# Minibinder edits against a 4-vinyl reductase 4VR domain-containing protein

The target was a bacterial 4-vinyl reductase 4VR domain-containing protein.

Target sequence: MKGIVFTSLGDMIIERYGLETWDNLLSQVNLESGGSYAAGGTYPDTELVALVTTIAKMKNIEVPALLEQFGEYMFPVLAKKYPIFIKKNMSLKDFLKSIDDTIHVEVMKINPDAELPSIKYEEMGPNQLTLLYRSRRKLCNLAIGLIQGAATHFHTKVKIKQPLCMHHGSDHCRLEVTFE

Starting binder: GEEEAKRRVIAMIQRYKRKHPDVDMTDEELAEIAKRYYGDSLAEATDEDVEEVIQKAQFIEILESF

The predicted pose of the binder on its target:
């Protein structure tokens, strides 16, 4: 997992709860990294799980809700770092559809062995988009949060329903997005 | 030739990395990716073309996190 995920989580925790909370969190988890992350580095998923589950317990927050808040926080960080994927005059719906197109166009030239999420889409009308998310990481709530963060970035209100989830025996998460 | 184009692209990558210390991929890895994008046109790649390749490579890496 790329270090920018971890630096973004640390930044969010410090911003919302303060540096003391971050220090207390690190004292409760046994991280190989020691909680010192470089955005360009790569770190085990188990460190994210440890951080998220522990802070959720410390703050009495449900893990799914925390992951949605984190995705919402992280989207503007990613948008600033990778600006080439947000084109001028692009709608939120166009952006969400473009993720699958980008995966298909770019992966074979960059890293054909990459284990990427599947983010297929279906359209049922002009104000609707369904994302079919599948990943070994099963980060459905983080994906929901990222869509909410994208909605804020594009000044577009959305409602998101998840009728299917990989955490409940499905082979994918069905994310039904309504643009308001 | 091909070696001259590759050396030129590596210099462009190094210029980008001096401004972006978070780029974790090696100069050689990024040069090979640039070659896959431009093929025989690699000698004509601009700094902007190489920067775009690097940003695309980083985006694919971040997608692996999800």
């Amino acid at each position: 997992m790329k270090g920018i995920v971890f630096t973004s989580l640390g930044d969010m925790i410090i911003e919302r709860y303060g540096l003391e909370t971050w220090d207390n969190l690190l004292s409760q988890v046994n991280l190989e990294s020691g909680g010192s992350y470089a955005a360009g580095g790569t770190y085990p998923d188990t460190e994210l799980v440890a951080l998220v589950t522990t802070i959720a317990k410390m703050k009495n927050i449900e893990v799914p809700a925390l992951l949605e808040q984190f995705g919402e926080y992280m989207f503007p960080v990613l948008a600033k770092k990778y600006p080439i994927f947000i084109k001028k005059n692009m709608s939120l719906k166009d952006f969400l559809k473009s993720i699958d197109d980008t995966i298909h166009v770019e992966v074979m030239k960059i890293n054909p062995d990459a284990e990427l999420p599947s983010i297929k889409y279906e359209e049922m009308g002009p104000n609707q988009l369904t994302l079919l998310y599948r990943s070994r990481r099963k980060l459905c709530n983080l994906a929901i949060g990222l869509i909410q963060g994208a909605a804020t970035h594009f000044h577009t209100k959305v409602k998101i329903k998840q009728p299917l989830c990989m955490h409940h025996g499905s082979d994918h998460c069905r994310l039904e997005v309504t643009f308001e | 030739g091909e070696e001259e184009a590759k050396r030129r692209v590596i210099a462009m990558i190094q210029r980008y990395k001096r401004k972006h210390p978070d780029v974790d991929m090696t100069d050689e890895e990024l040069a090979e990716i640039a070659k896959r994008y431009y093929g025989d046109s690699l000698a004509e790649a601009t700094d902007e073309d190489v920067e775009e390749v690097i940003q695309k490579a980083q985006f694919i890496e971040i997608l692996e996190s999800f």

Every structure and binding outcome described here was computed, not measured in an experiment.

## Binder helices 1 and 2

The predicted effect of R36T on binding was neutral. In binder helix 2, arginine had hydrogen-bonded to the backbone of target K109 and I110, whereas the shorter threonine only rested against K109. Those bonds appeared dispensable, and the starting binder remained the running best.

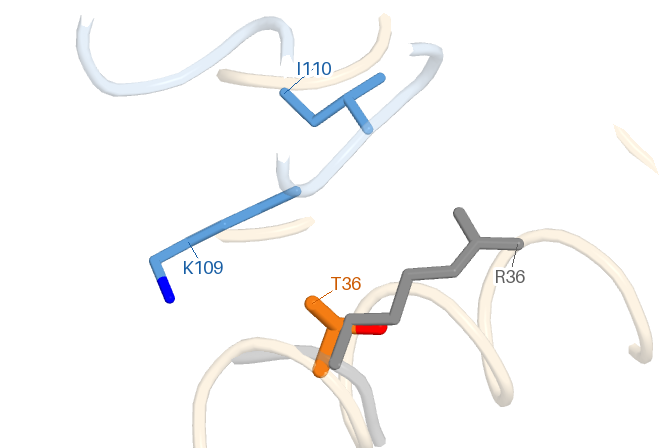
R36T beside target K109 and I110, with the old side chain in gray, the new one in orange and target residues in blue. Dashes in these pictures mark polar contacts in a single prediction; the text goes by what most predictions agree on, which may be fewer bonds.

The modelled interaction of the A11L variant kept the strength of the running best. Neither alanine nor leucine at this helix 1 position touched the target steadily, and the edit was not retained.

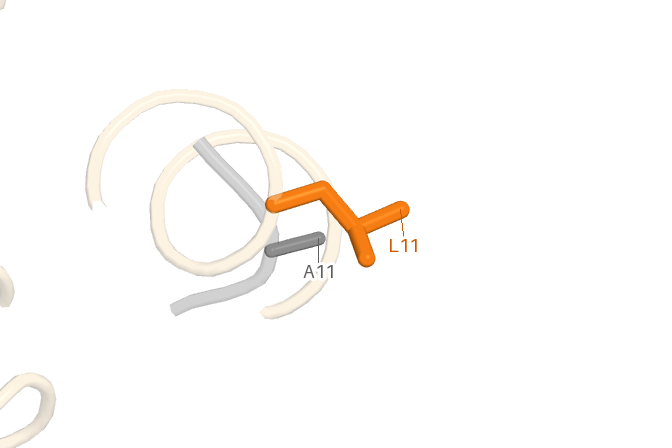
A11L, with no target residue near enough to draw.

## Around target K2, K81 and Y82

Predicted binding after D22N and S65K deteriorated. The uncharged asparagine in the binder's loop lost the salt bridge to target K81. At the end of helix 3, lysine gave up serine's hydrogen bond to the target K2 backbone and brought a positive charge close to target R137. Either change could have hurt, and both were dropped.

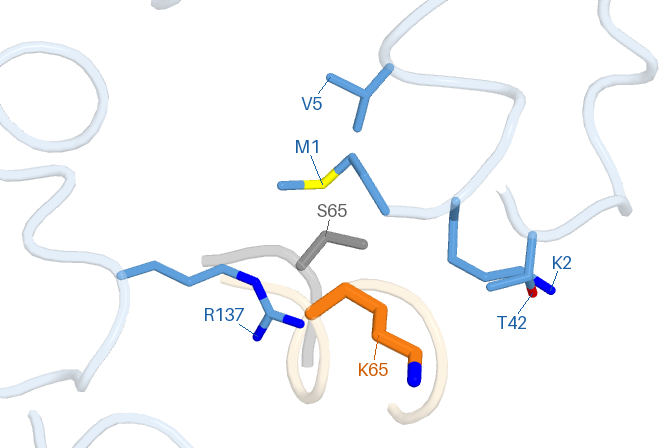
S65K among target M1, K2, V5 and R137.

The binder with E61L was predicted to match the running best. In helix 3, glutamate had formed a salt bridge with target K2, which leucine only grazed. That pairing seemed to add little, and the running best stood.

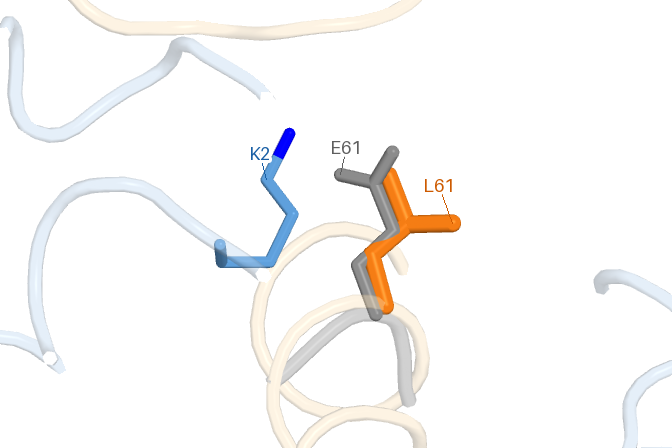
E61L beside target K2.

The computed effect of I62D on binding was favorable. Isoleucine in helix 3 had lain against target K2, I4 and Y82. Aspartate instead formed a salt bridge with target K81 and a hydrogen bond with Y82, polar partners that a hydrocarbon side chain could not satisfy. Binder L63 also gained contact with target L116 and P117, although binder E61 lost its bridge to K2. This design became the running best.

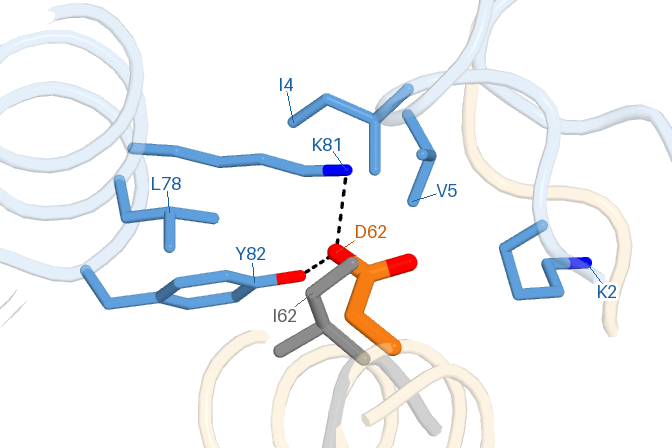
I62D with target K2, I4, K81 and Y82.

The modelled interaction of the variant carrying A57R and F59L lost strength against the running best. Both helix 3 positions kept their target neighbors, I110 for arginine and Y82 and F85 for leucine, but binder L63 lost touch with target L116 and P117. Leucine may have filled the aromatic patch less well than phenylalanine, though the arginine could also have been responsible. Neither edit was kept.

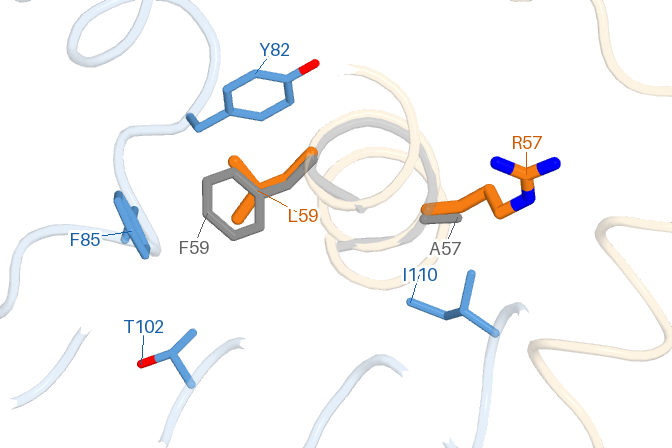
F59L and A57R with target Y82, F85, T102 and I110.

Predicted binding after Y37M and F59Q deteriorated sharply, and the binder could no longer be placed reliably on the target. Methionine removed the helix 2 tyrosine that had hydrogen-bonded to target E106, while glutamine put a polar group where phenylalanine had met target Y82 and F85. Their separate costs were unknown, and both were discarded.

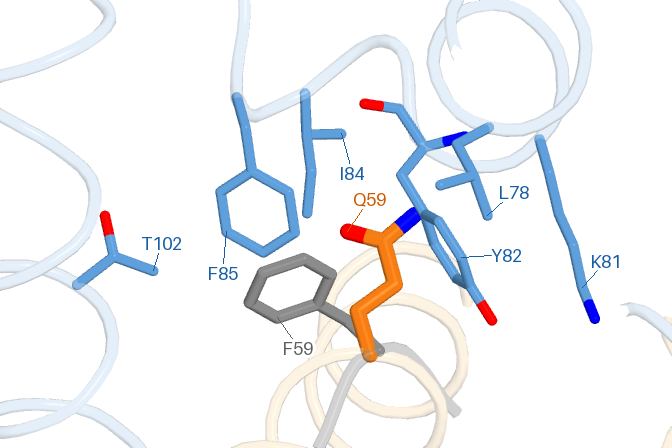
F59Q laid onto the earlier design's pose, near target Y82, I84 and F85.

## Binder helix 3 and its neighbors

The binder with E52Q was expected to match the running best. Glutamate and glutamine both merely brushed target I84, so the charge at this helix 3 position seemed unimportant. The edit was left out.

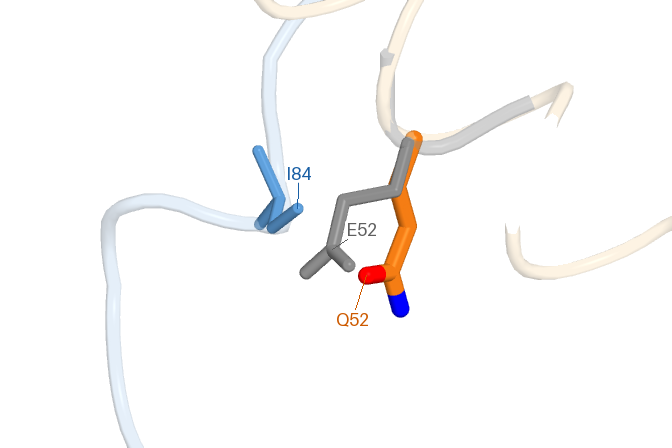
E52Q near target I84.

The predicted effect of I33R and L63M on binding was strongly detrimental. Arginine still reached target I110 from helix 2, but placed a charge against a hydrophobic residue. Methionine only skimmed target I103, L116 and P117, where leucine had sat snugly. Binder R36 also loosened its hold on target K109, and Y37 lost its hydrogen bond to target E106. Either edit might have disturbed the fit, and neither was kept.

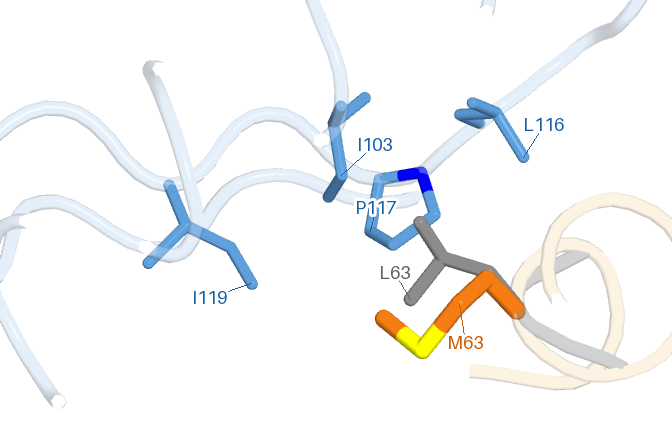
L63M with target I103, L116, P117 and I119.

The computed interaction of the I60F variant kept the strength of the running best. Phenylalanine preserved isoleucine's contacts with target E106, V107, I110 and L116 and extended to T102 and I103, while binder A57 lost contact with I110. This largely hydrophobic site apparently accepted a ring without rewarding it, and isoleucine stayed.

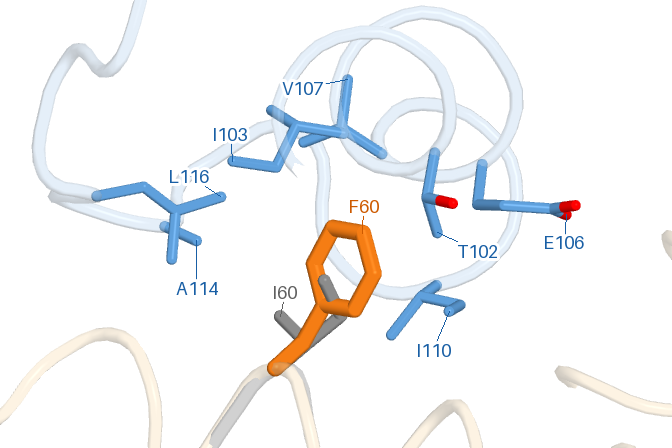
I60F among target T102, I103, E106, V107, I110 and L116.

Modelled binding after D24S remained comparable. In the binder's loop, serine replaced the salt bridge to target K2 with a hydrogen bond and still touched target G40. A neutral polar group seemed sufficient, but the running best was unchanged.

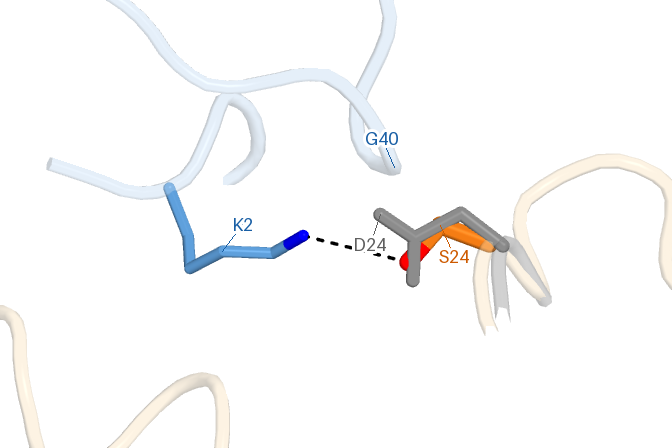
D24S beside target K2 and G40.

The binder with F59K was predicted to underperform the running best by a wide margin. Lysine made only faint contact with target Y82 and none with F85. The binder shifted, breaking the salt bridges from its D22 and D24 to target K81 and K2. This single edit suggested that the aromatic patch needed a large nonpolar partner, consistent with the designs containing F59L and F59Q. Phenylalanine was retained.

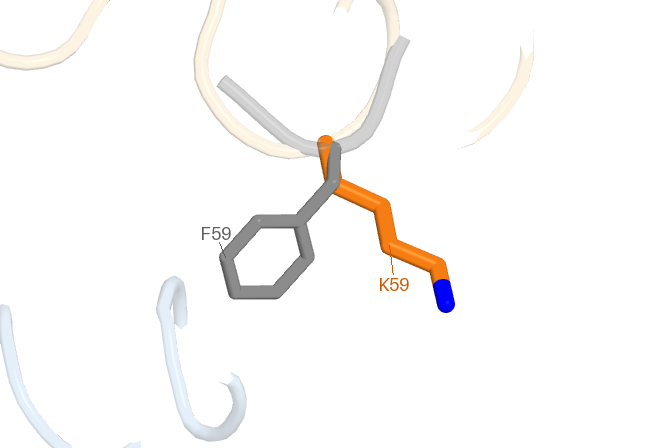
F59K, with the old binder laid onto the new pose and no target residue near enough to draw.

The computed effect of D24S together with Q55M was favorable. Serine again hydrogen-bonded to target K2. In helix 3, glutamine had touched only target I84, whereas methionine covered P83 as well. Since D24S alone had been neutral, the gain probably came from methionine's better match to this nonpolar surface. Both edits joined I62D in the running best.

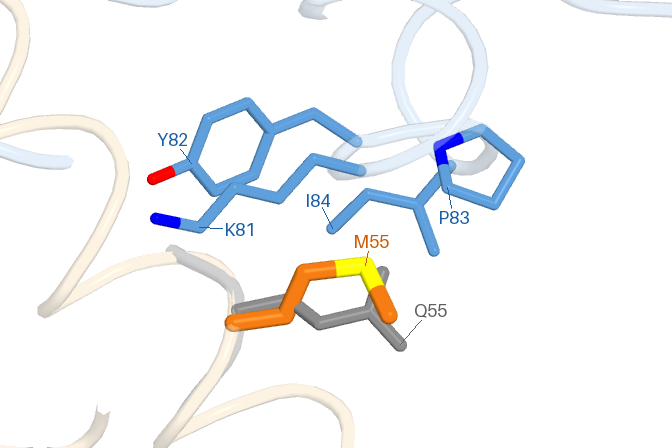
Q55M with target K81, Y82, P83 and I84.

## The Y82 patch and the binder's C-terminus

The modelled interaction of the D62F variant lost strength against the running best. Phenylalanine lay against target I4, L78 and Y82 but gave up the K81 salt bridge and the Y82 hydrogen bond. The backbone hydrogen bonds linking binder Q58 and F59 with Y82 also disappeared. As the comparison with isoleucine had suggested, polar pairing seemed worth more here than hydrophobic bulk, and aspartate stayed.

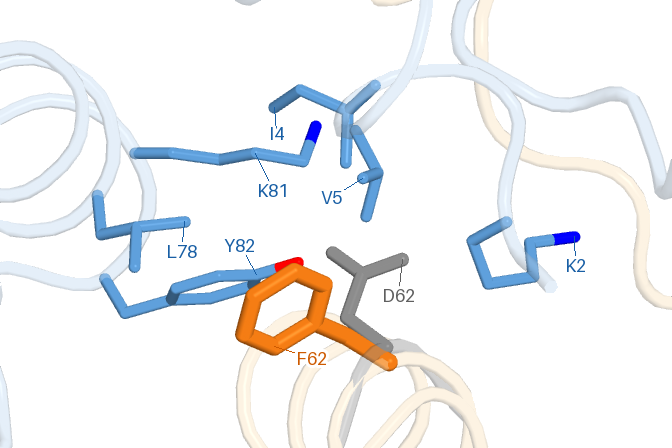
D62F with target I4, L78, K81 and Y82.

Predicted binding after R36M and F66K deteriorated severely, leaving no dependable placement of the binder. Methionine could not reproduce arginine's side-chain bonds to the backbone of target K109 and I110. Lysine replaced the terminal phenylalanine, which had nestled among target M74, L142 and L146. Because R36T had been tolerated, a charge at this hydrophobic site was the likelier cause, although F66K was never tried alone. Both edits were dropped.

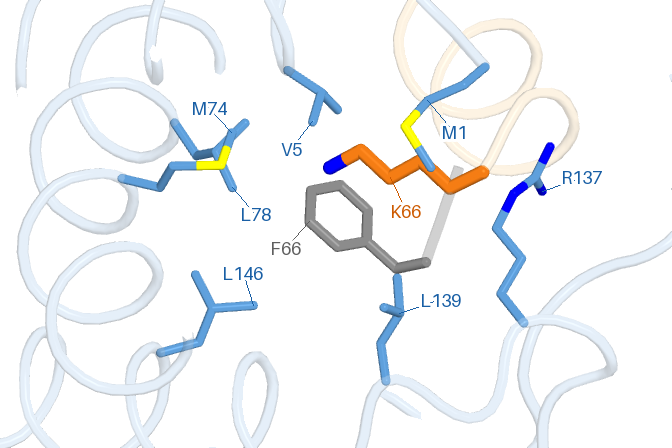
F66K laid onto the earlier design's pose, near target M74, L78, R137 and L146.

The binder with I60F and E64Q was expected to match the running best. Phenylalanine again reached target I103. Further along helix 3, glutamine kept glutamate's contacts with target A114, L116 and R137 and added a hydrogen bond to the E115 backbone. The additions brought no evident advantage and were not carried forward.

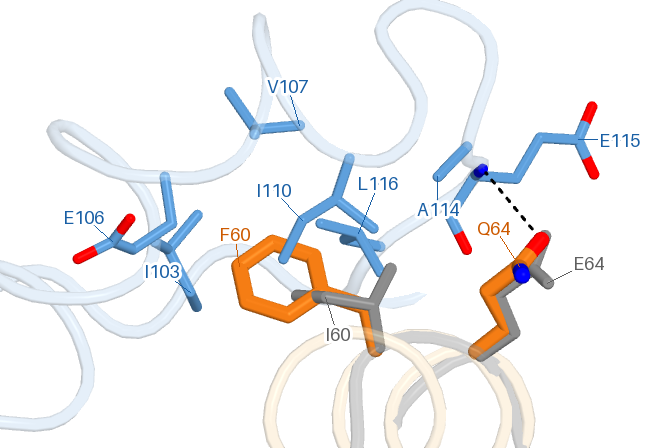
I60F and E64Q with target I103, I110, A114, E115 and L116.

The predicted effect of D49E and Q58N on binding was neutral. In helix 3, neither acidic residue at position 49 engaged the target steadily. Asparagine added a hydrogen bond to target Y82, while binder R36 lost its bond to the target I110 backbone, changes that may have offset each other. The running best stood.

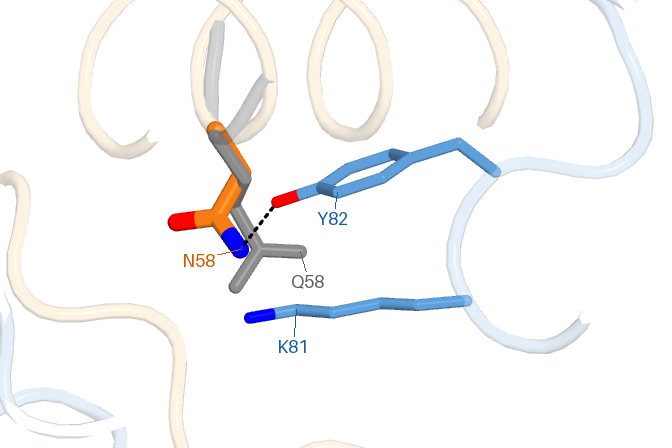
Q58N beside target K81 and Y82.

## The whole interface

The best design carried D24S, Q55M and I62D. It was predicted to bind far better than the starting binder, with a confidently modelled interface.

Final binder: GEEEAKRRVIAMIQRYKRKHPDVSMTDEELAEIAKRYYGDSLAEATDEDVEEVIMKAQFIEDLESF

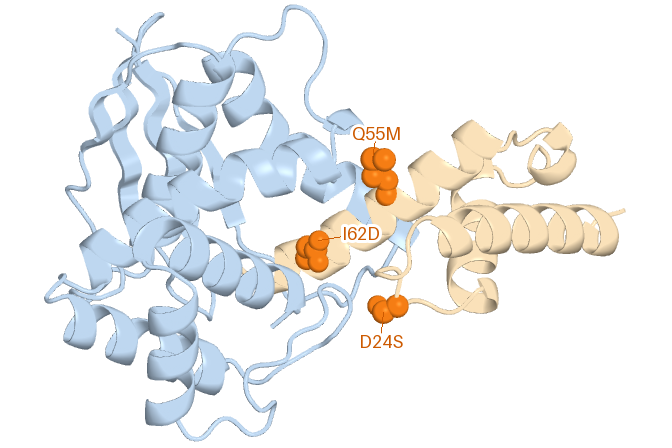
The final complex, with the target in pale blue, the binder in pale orange and side chains that differ from the start as orange spheres.

The predictions favored a hydrophobic face on binder helix 3, flanked by specific polar pairs. The clearest preferences were phenylalanine at binder position 59, against target Y82 and F85, and aspartate at 62, paired with target K81 and Y82. Methionine at 55 appeared to suit target P83 and I84, and position 60 accepted isoleucine or phenylalanine near target V107, I110 and L116.

Evidence from paired edits, which was less certain, favored keeping binder F66 against target M74, L142 and L146, and binder L63 against target I103, L116 and P117. It likewise supported nonpolar I33 by target I110, Y37 bonded to target E106, acidic D22 by target K81 and small, polar S65 by the target K2 backbone. Binder positions 11, 24, 36, 49, 52, 58, 61 and 64 tolerated substitutions.

The predictions argued against lysine at binder position 59 and hydrophobic bulk at 62, and more tentatively against positive charge at 33, 65 or 66.